# Substitutions in a nanobody against a CFEM domain protein

The target is a CFEM domain-containing protein from Hypocreomycetidae.

Target sequence: MHLTAAIVAFCAIAVSAQDLGGLPECAKPCFIDNFPKSGCSNPNDYSCLCQSKNYIEAVTGCVVQKCQGTDLLDARQWAAEKCKAAGHPI

Starting nanobody, numbered sequentially along the chain: QVQLVESGGGLVQAGGSLRLSCAASGFTIEGGLSAWYRQAPGKEREWVAAIIGALGYTKYADSVKGRFTISRDNAKNTVYLQMNSLKPEDTAVYYCYVQKADRYWGQGTQVTVSA

Modelled complex:
């Protein structure tokens, strides 16, 4: 259990976990670690994320480095479907 | 209306080179994923190379690294596969694949490498 006095700040940080269900495991750190480059305030706001060229390119470069074969294609398809559903196809 | 058209396949001797082209119409390939797959007789279709995103990151299957180069010309809306040092085991139908909002496949072009 790593929860400390900062647990109250957990709610005060107002950070929700990024919902990456269905994304290949190799790609998950790419989405998470590059979120600060997005300029978005909510990591699940795909309307914002899918319009951030900096985020899209940072994630793409990361995924290409960390994912192989089918996982790379699946990660790209996952992102494309999220962005299409948000009205900002990539 | 949406179409991928491959060209550039043919018969070539081992050690030779071919350049495949895949021209897209009805949508813009820039920013998406463009790839080449191949299917040899009696085998499953396999991925060969991809070019991804606006910056054009590239990735290759181990069997073609150092011999094949994927590239993209956004002005011509075309993706290419330069195949050098060809071997008989490169004989296959080569398929263009593009993923943007939707996924598109070309019709395939035959590449035959003779000993």
């Amino acid at each position: 259990m790593h929860l400390t006095a900062a647990i109250v700040a957990f709610c005060a940080i107002a950070v929700s976990a990024q919902d990456l269900g269905g994304l290949p495991e190799c790609a998950k750190p790419c989405f998470i670690d590059n979120f600060p480059k997005s300029g978005c305030s909510n990591p699940n706001d795909y309307s914002c994320l899918c319009q951030s060229k900096n985020y899209i390119e940072a994630v793409t470069g990361c995924v290409v480095q960390k994912c192989q074969g089918t996982d790379l294609l699946d990660a790209r398809q996952w992102a494309a479907e999220k962005c299409k559903a948000a009205g900002h196809p990539i | 209306q949406v179409q991928l058209v491959e060209s550039g396949g043919g018969l070539v001797q081992a050690g030779g080179s071919l350049r495949l082209s895949c021209a897209a119409s009805g949508f813009t390939i820039e920013g998406g994923l463009s790839a080449w797959y191949r299917q040899a007789p009696g085998k499953e279709r396999e991925w060969v190379a991809a070019i991804i995103g606006a910056l054009g990151y590239t990735k290759y299957a181990d069997s073609v690294k150092g011999r094949f180069t994927i590239s993209r010309d956004n002005a011509k809306n075309t993706v290419y596969l330069q195949m050098n040092s060809l071997k008989p085991e490169d004989t296959a139908v080569y398929y263009c694949y593009v993923q943007k909002a939707d996924r598109y496949w070309g019709q395939g072009t035959q590449v035959t490498v003779s000993a």

All structures and effects here are computed rather than measured, and come from comparing predicted interfaces.

## Step 1: K59L

Each step edits the reference, the best design so far, which begins as the starting nanobody. Its K59, in CDR2, hydrogen-bonds to the backbone of target V64 and lies against that residue and L72.

The K59L substitution is predicted to sharply reduce affinity for the target, and is dropped. The variant has no reliable bound structure to inspect, but leucine's side chain cannot donate a hydrogen bond, which may explain the loss.

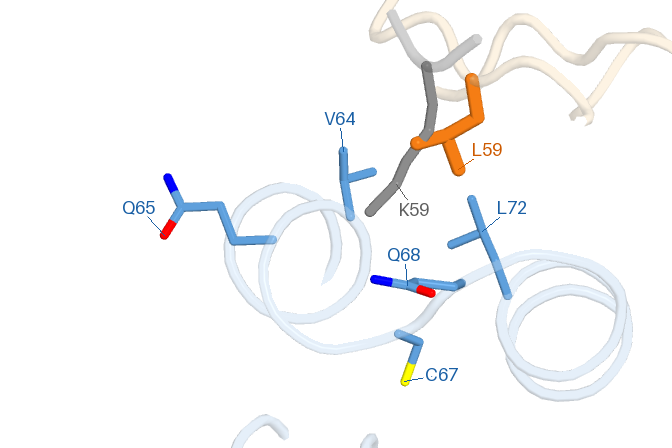
K59L near target V64, C67 and L72, with the old side chain in gray, the new one in orange and target residues in blue. Each close-up shows one of several predicted models, with close polar atoms joined by dashes; only those that persist from model to model count as bonds in the text.

## Step 2: Y57V

Binder Y57, also in CDR2, covers T60, G61 and V64 on a target helix. Taken alone, the Y57V variant is predicted to bind less tightly than the reference, so tyrosine stays.

The prediction cannot place this variant with any certainty. Glycine leaves an open patch on a helix, and a broad ring probably covers it better than valine can.

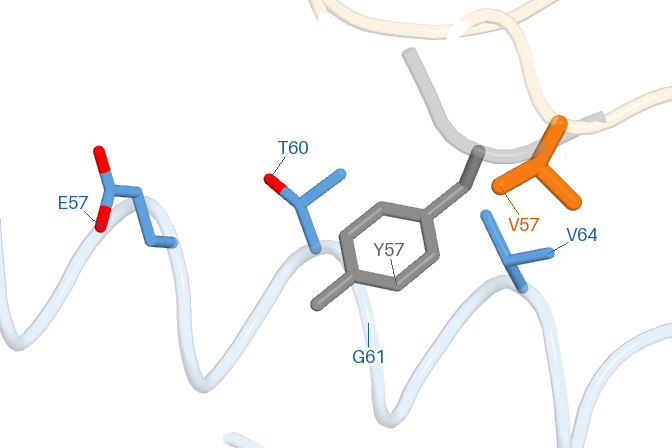
Y57V beside target E57, T60, G61 and V64.

## Step 3: K59Q

Glutamine now replaces binder K59, the lysine that bonds to the backbone of target V64 and touches L72. According to the prediction, K59Q makes the binder better at holding the target, and it becomes the reference.

Q59 keeps the V64 bond, adds bonds to the backbone of target C67 and G69, and rests against Q68 and L72. Binder I52 also trades target L72 for R76. An amide can both donate and accept hydrogen bonds, which likely suits the exposed backbone where the helix gives way to a loop.

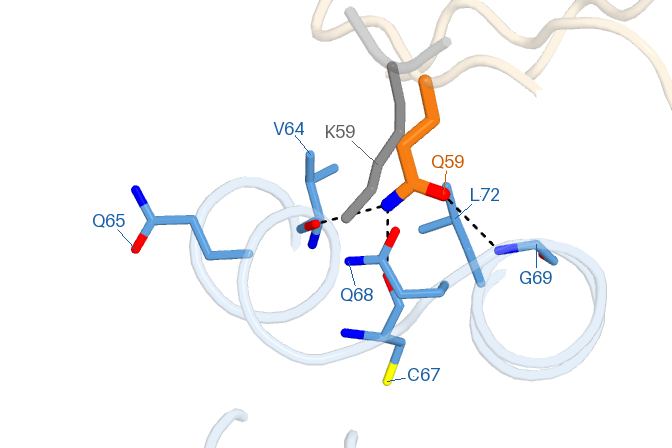
K59Q with target V64, C67, Q68, G69 and L72.

## Step 4: K100R

In CDR3, binder K100 only grazes target R76, A80 and I90. For the K100R variant, we'd expect binding on par with the reference's, and lysine is retained.

The arginine hydrogen-bonds to the backbone of target I90 but brings its positive charge close to target R76. The attraction and repulsion may roughly cancel.

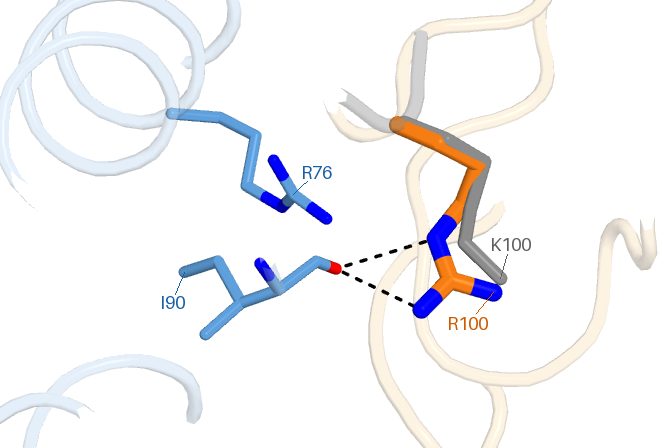
K100R near target R76 and I90.

## Step 5: Q59K and Q99N

Binder Q59, bonded to the backbone of target V64, C67 and G69, reverts to lysine. Meanwhile Q99 in CDR3, which touches and hydrogen-bonds to target R76 and Q77, shortens to asparagine. The pair is predicted to be about neutral for affinity and is not carried forward.

K59 bonds to target V64 and C67 but misses G69, while N99 bonds to R76 and gives up Q77. Binder A101 gains a backbone bond with target I90, and binder Y37 leaves target L73. Since step 3 favors glutamine at 59, the CDR3 changes may be compensating, though Q99N is never tested alone.

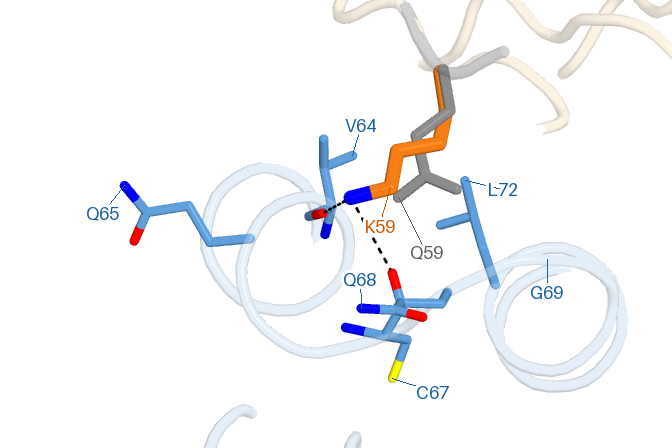
Q59K with target V64, C67, G69 and L72.

## Step 6: Q59H

Histidine takes the place of binder Q59 and its bonds to the target's V64, C67 and G69 backbone. On its own, the Q59H variant is expected to bind far less tightly than the reference, and it is set aside.

H59 touches target L72 but makes none of those bonds, and binder I52 swings from target R76 back to L72. Polarity alone seems insufficient here: a rigid ring probably cannot reach and orient as glutamine or lysine can.

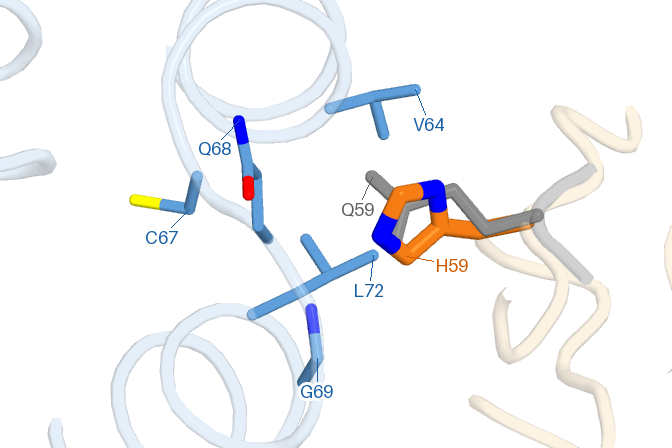
Q59H beside target V64, C67, G69 and L72.

## Step 7: G32P

Binder G32, in CDR1, makes only glancing contact with target R76. According to the prediction, G32P makes the binder worse at holding the target, so glycine remains.

Proline is just as peripheral. Binder Q99 and R103 gain hydrogen bonds to target L73 and Q77 respectively, while binder Y37 loses L73. These contacts do not clearly explain the result, but proline may restrict a loop that needs glycine's freedom.

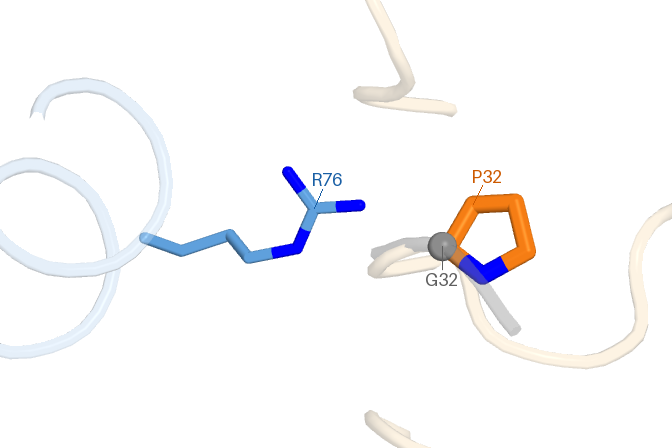
G32P near target R76.

## Step 8: Y57V

Valine is tried at binder position 57 again, now with Q59 in place. The tyrosine still spans target T60, G61 and V64. We'd expect this variant's binding to be weaker than the reference's, and it is discarded.

This time there is a pose to read: V57 reaches only target V64. Binder Q99 gains a hydrogen bond to target Q77, but that apparently cannot make up for uncovering T60 and G61.

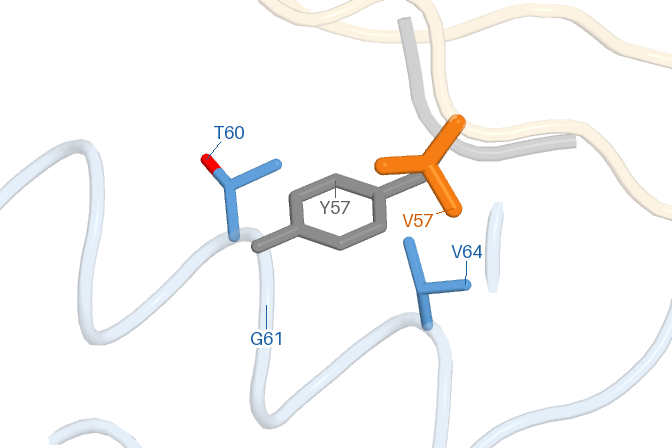
Y57V against target T60, G61 and V64.

## Step 9: G53H

Binder G53, in CDR2, just brushes target T60. The G53H substitution is predicted to leave affinity about the same, and the reference stands.

Histidine finds no consistent partner, but its neighbors shift. Binder W47 meets target T70, and binder L55 and Y57 make new contacts with target V64. In exchange, binder I52 and Y57 lose target T60, and I52 also loses R76. The gains and losses seem to balance.

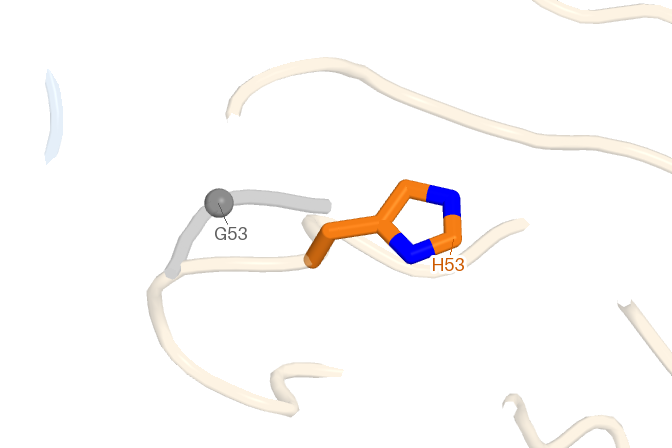
G53H, with the old binder laid onto the new pose and no target residue close enough to draw.

## Step 10: G32R and Q99V

Binder G32, at the fringe of target R76, becomes arginine, and binder Q99, bonded to target R76 and Q77, becomes valine. Together, these substitutions are predicted to leave the binder holding far less tightly than the reference. Neither is kept.

V99 still touches target R76 but has no hydrogen bonds to it or to Q77, while R32 only skims R76 and I90. Lost bonds, crowded positive charges or the loss of a flexible glycine could each contribute.

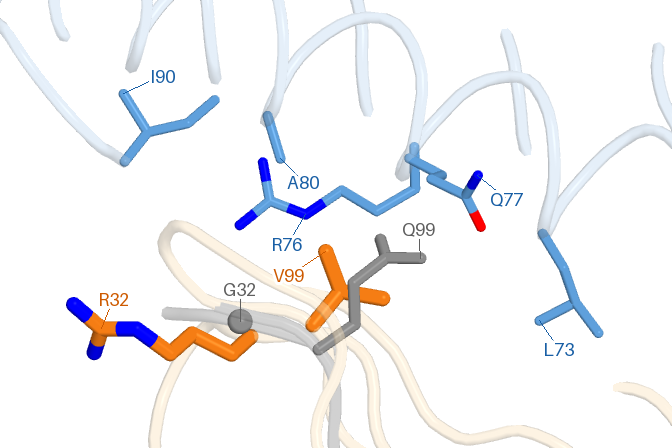
Q99V and G32R near target L73, R76, Q77 and I90.

## Step 11: I52V

Binder I52, in CDR2, sits against target T60 and R76. According to the prediction, I52V improves the binder's hold on the target, making this the new reference.

Valine keeps both contacts, and the backbone of binder G31 now hydrogen-bonds to target R76. Trimming a methyl group may let the neighboring CDR1 settle closer to that arginine.

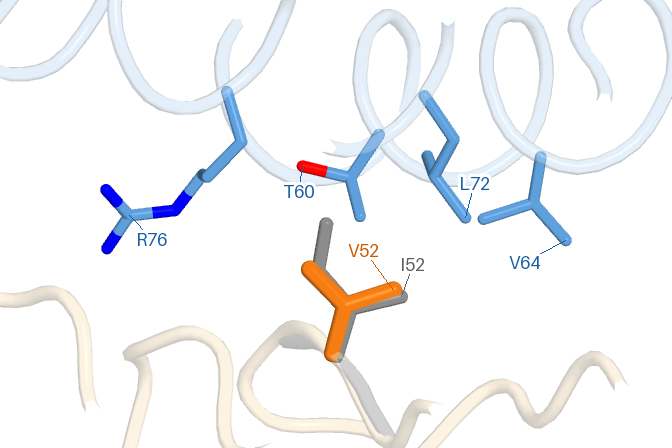
I52V among target T60, V64, L72 and R76.

## Step 12: G31M and T58A

In CDR1, binder G31 bonds to target R76 through its backbone, while T58 in CDR2 lightly touches target V64. For the variant with G31M and T58A, we'd expect weaker binding than the reference's, so both are dropped.

M31 preserves the backbone bond, and A58 has no lasting contact with the target. Such small changes in contact do not explain the decline or show which substitution causes it.

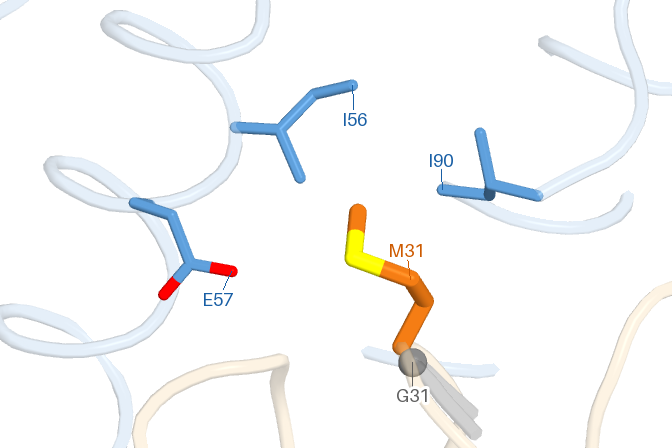
G31M with target I56, E57 and I90.

## Step 13: G53R and Y97F

Binder G53 lies at the edge of target T60, and Y97 in CDR3 leans on target L73. Combining G53R and Y97F is predicted to reduce affinity greatly, and the reference is unchanged.

No trustworthy pose emerges. Arginine might be hard to accommodate at 53, although histidine was tolerated, or the tyrosine hydroxyl might matter in this setting. The two cannot be separated.

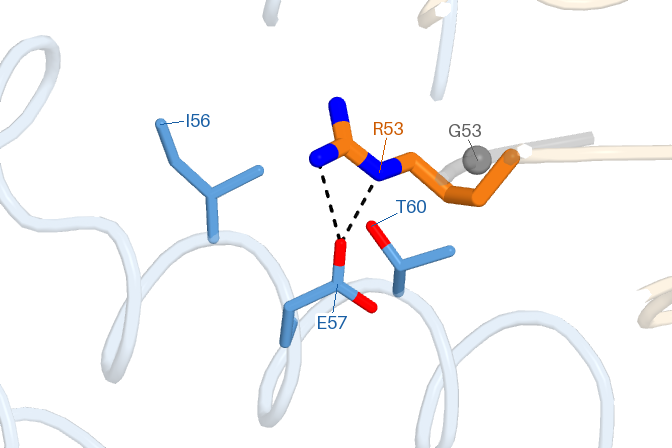
G53R near target I56, E57 and T60.

## Step 14: G32M and K100Y

Binder G32 and K100 both sit loosely by target R76 and I90, with K100 also near A80. With G32M and K100Y, the variant is predicted to bind less tightly than the reference, and it goes no further.

Y100 settles against target P89 and I90, but M32 hardly engages R76, and binder G31 loses its backbone bond to that residue. That bond may be worth more than the added hydrophobic contact, and either substitution could have disturbed it.

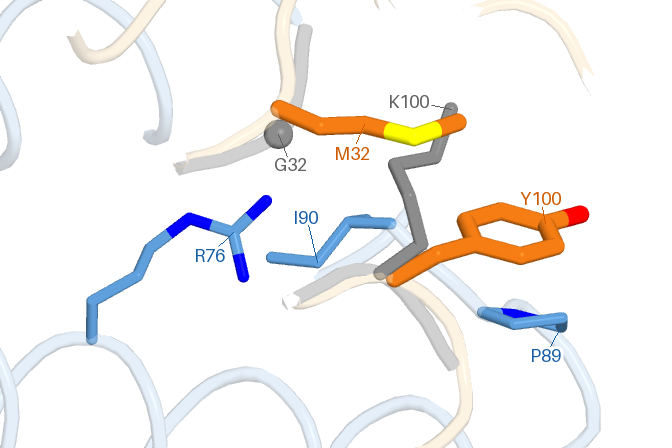
K100Y and G32M with target R76, P89 and I90.

## Step 15: G32P and D102L

Proline again replaces binder G32 near target R76 and I90. Leucine replaces D102 in CDR3, which forms a salt bridge with target K84. According to the prediction, the pair makes the binder much worse at holding the target, and neither is adopted.

L102 scarcely reaches K84, P32 stays peripheral, and binder Y37 again loses target L73. G32P alone cost less on an earlier reference, which suggests that breaking the salt bridge adds to the penalty.

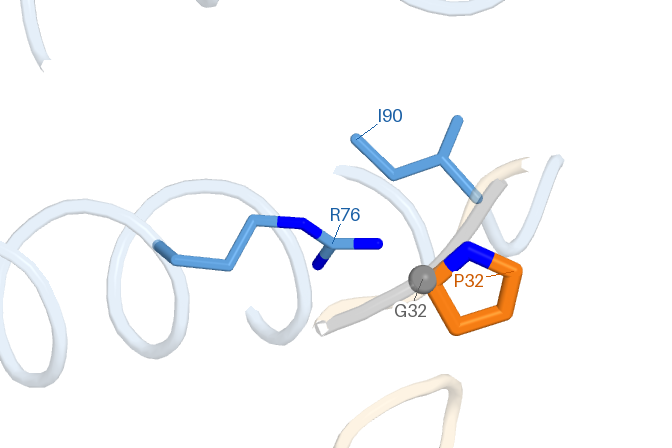
G32P beside target R76 and I90.

## Step 16: Q59I

Isoleucine replaces binder Q59, which still bonds to the backbone of target V64, C67 and G69. For the Q59I variant, we'd expect binding to be far weaker than the reference's, so glutamine stays.

As with leucine, the prediction finds no dependable bound arrangement. Although target V64 and L72 are hydrophobic, this position appears to need a side chain that can satisfy the nearby backbone.

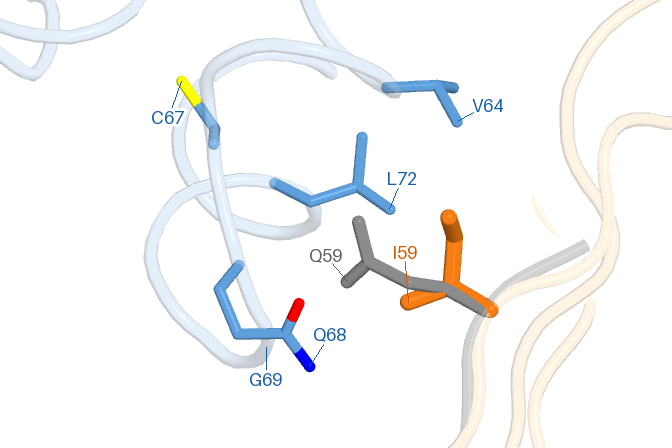
Q59I, with the variant laid onto the earlier design's pose, near target V64, C67, G69 and L72.

## Step 17: L55K and Y97T

Binder L55, in CDR2, has no consistent target contact, while binder Y97 rests on target L73. Together, L55K and Y97T are predicted to enhance affinity, and both enter the reference.

K55 lies against target E57, a sensible charge pairing, though no salt bridge is evident. T97 is almost clear of target L73. Binder A35 now reaches L73, L33 reaches target L72, and framework Y37 hydrogen-bonds to target T70. Binder W47, V52 and Q99 lose contact with target L73, T60 and Q77 respectively.

Removing the bulky ring may let the target helix sit closer to the nanobody's face, but neither substitution can be credited alone.

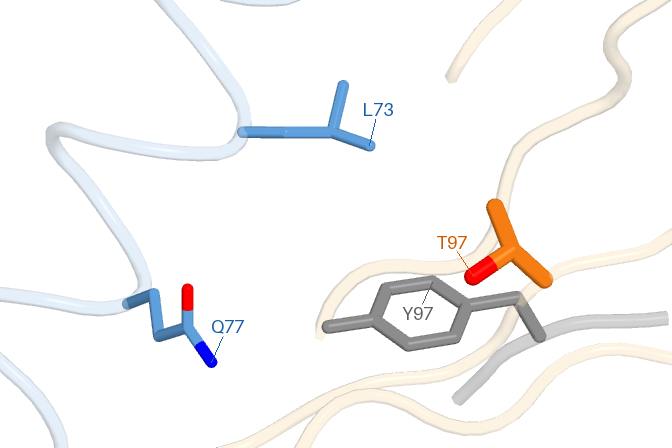
Y97T beside target L73 and Q77.

## Step 18: Y57S

Serine replaces binder Y57 over target T60, G61 and V64. By itself, the Y57S variant is expected to bind much less tightly than the reference, and tyrosine is kept.

S57 touches only target V64. Binder V52 regains target T60 and binder K100 meets target I90, evidently without compensating. With valine also falling short, the ring's broad surface looks like the important feature.

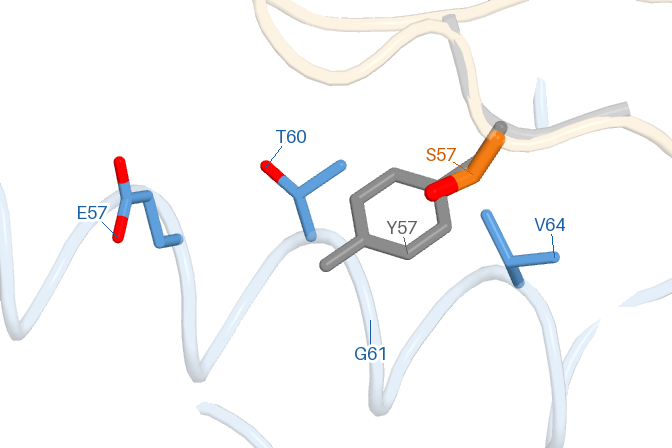
Y57S with target E57, T60, G61 and V64.

## Step 19: R103Q

Binder R103, in CDR3, forms a salt bridge with target D74, lies along L73, and hydrogen-bonds to Q77 and the L73 backbone. According to the prediction, R103Q weakens the binder's hold on the target, so arginine remains.

Q103 only grazes target L73 and Q77. Target R76 exchanges binder G31 and V52 for Q99 and K100, and binder A101 loses its backbone bond to target Q77. Glutamine probably lacks both the reach and the charge for this site.

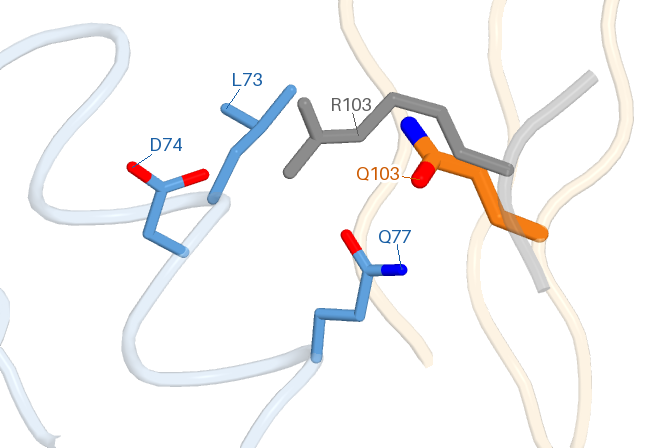
R103Q near target L73, D74 and Q77.

## The resulting design

The best design comes from step 17 and carries I52V, L55K, K59Q and Y97T. It is predicted to bind far better than the starting nanobody, with a confidently modelled interface.

Final sequence: QVQLVESGGGLVQAGGSLRLSCAASGFTIEGGLSAWYRQAPGKEREWVAAIVGAKGYTQYADSVKGRFTISRDNAKNTVYLQMNSLKPEDTAVYYCTVQKADRYWGQGTQVTVSA

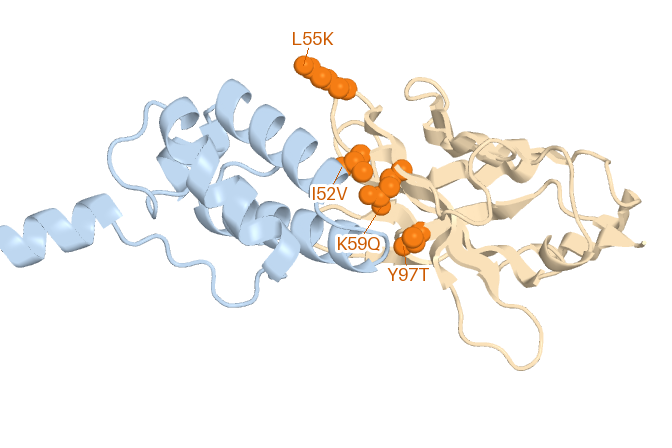
The final complex, with the target in pale blue, the binder in pale orange and side chains that differ from the start as orange spheres.

## What this target wants from a binder

In CDR2, the predictions favor a broad aromatic side chain at binder position 57, covering target T60, G61 and V64. At 59 they favor a long, flexible hydrogen-bond donor, with glutamine the best tried, for the backbone of target V64, C67 and G69. Valine is preferred to isoleucine at 52, next to target R76.

In CDR3, they favor charges that complement the target: binder R103 for D74 and, on less direct evidence, binder D102 for K84. A polar amide at 99 also looks suitable. Target L73 is enclosed by binder L33, A35, Y37, Q99 and R103, and threonine at 97 is favored as a pair with lysine at 55, beside target E57.

The predictions argue against small residues at 57, against leucine, isoleucine or histidine at 59, and against removing the charges at 102 and 103. They also favor leaving the CDR1 glycines at 31 and 32 alone, since every variant that changes them fares worse, though most of those carry a second substitution.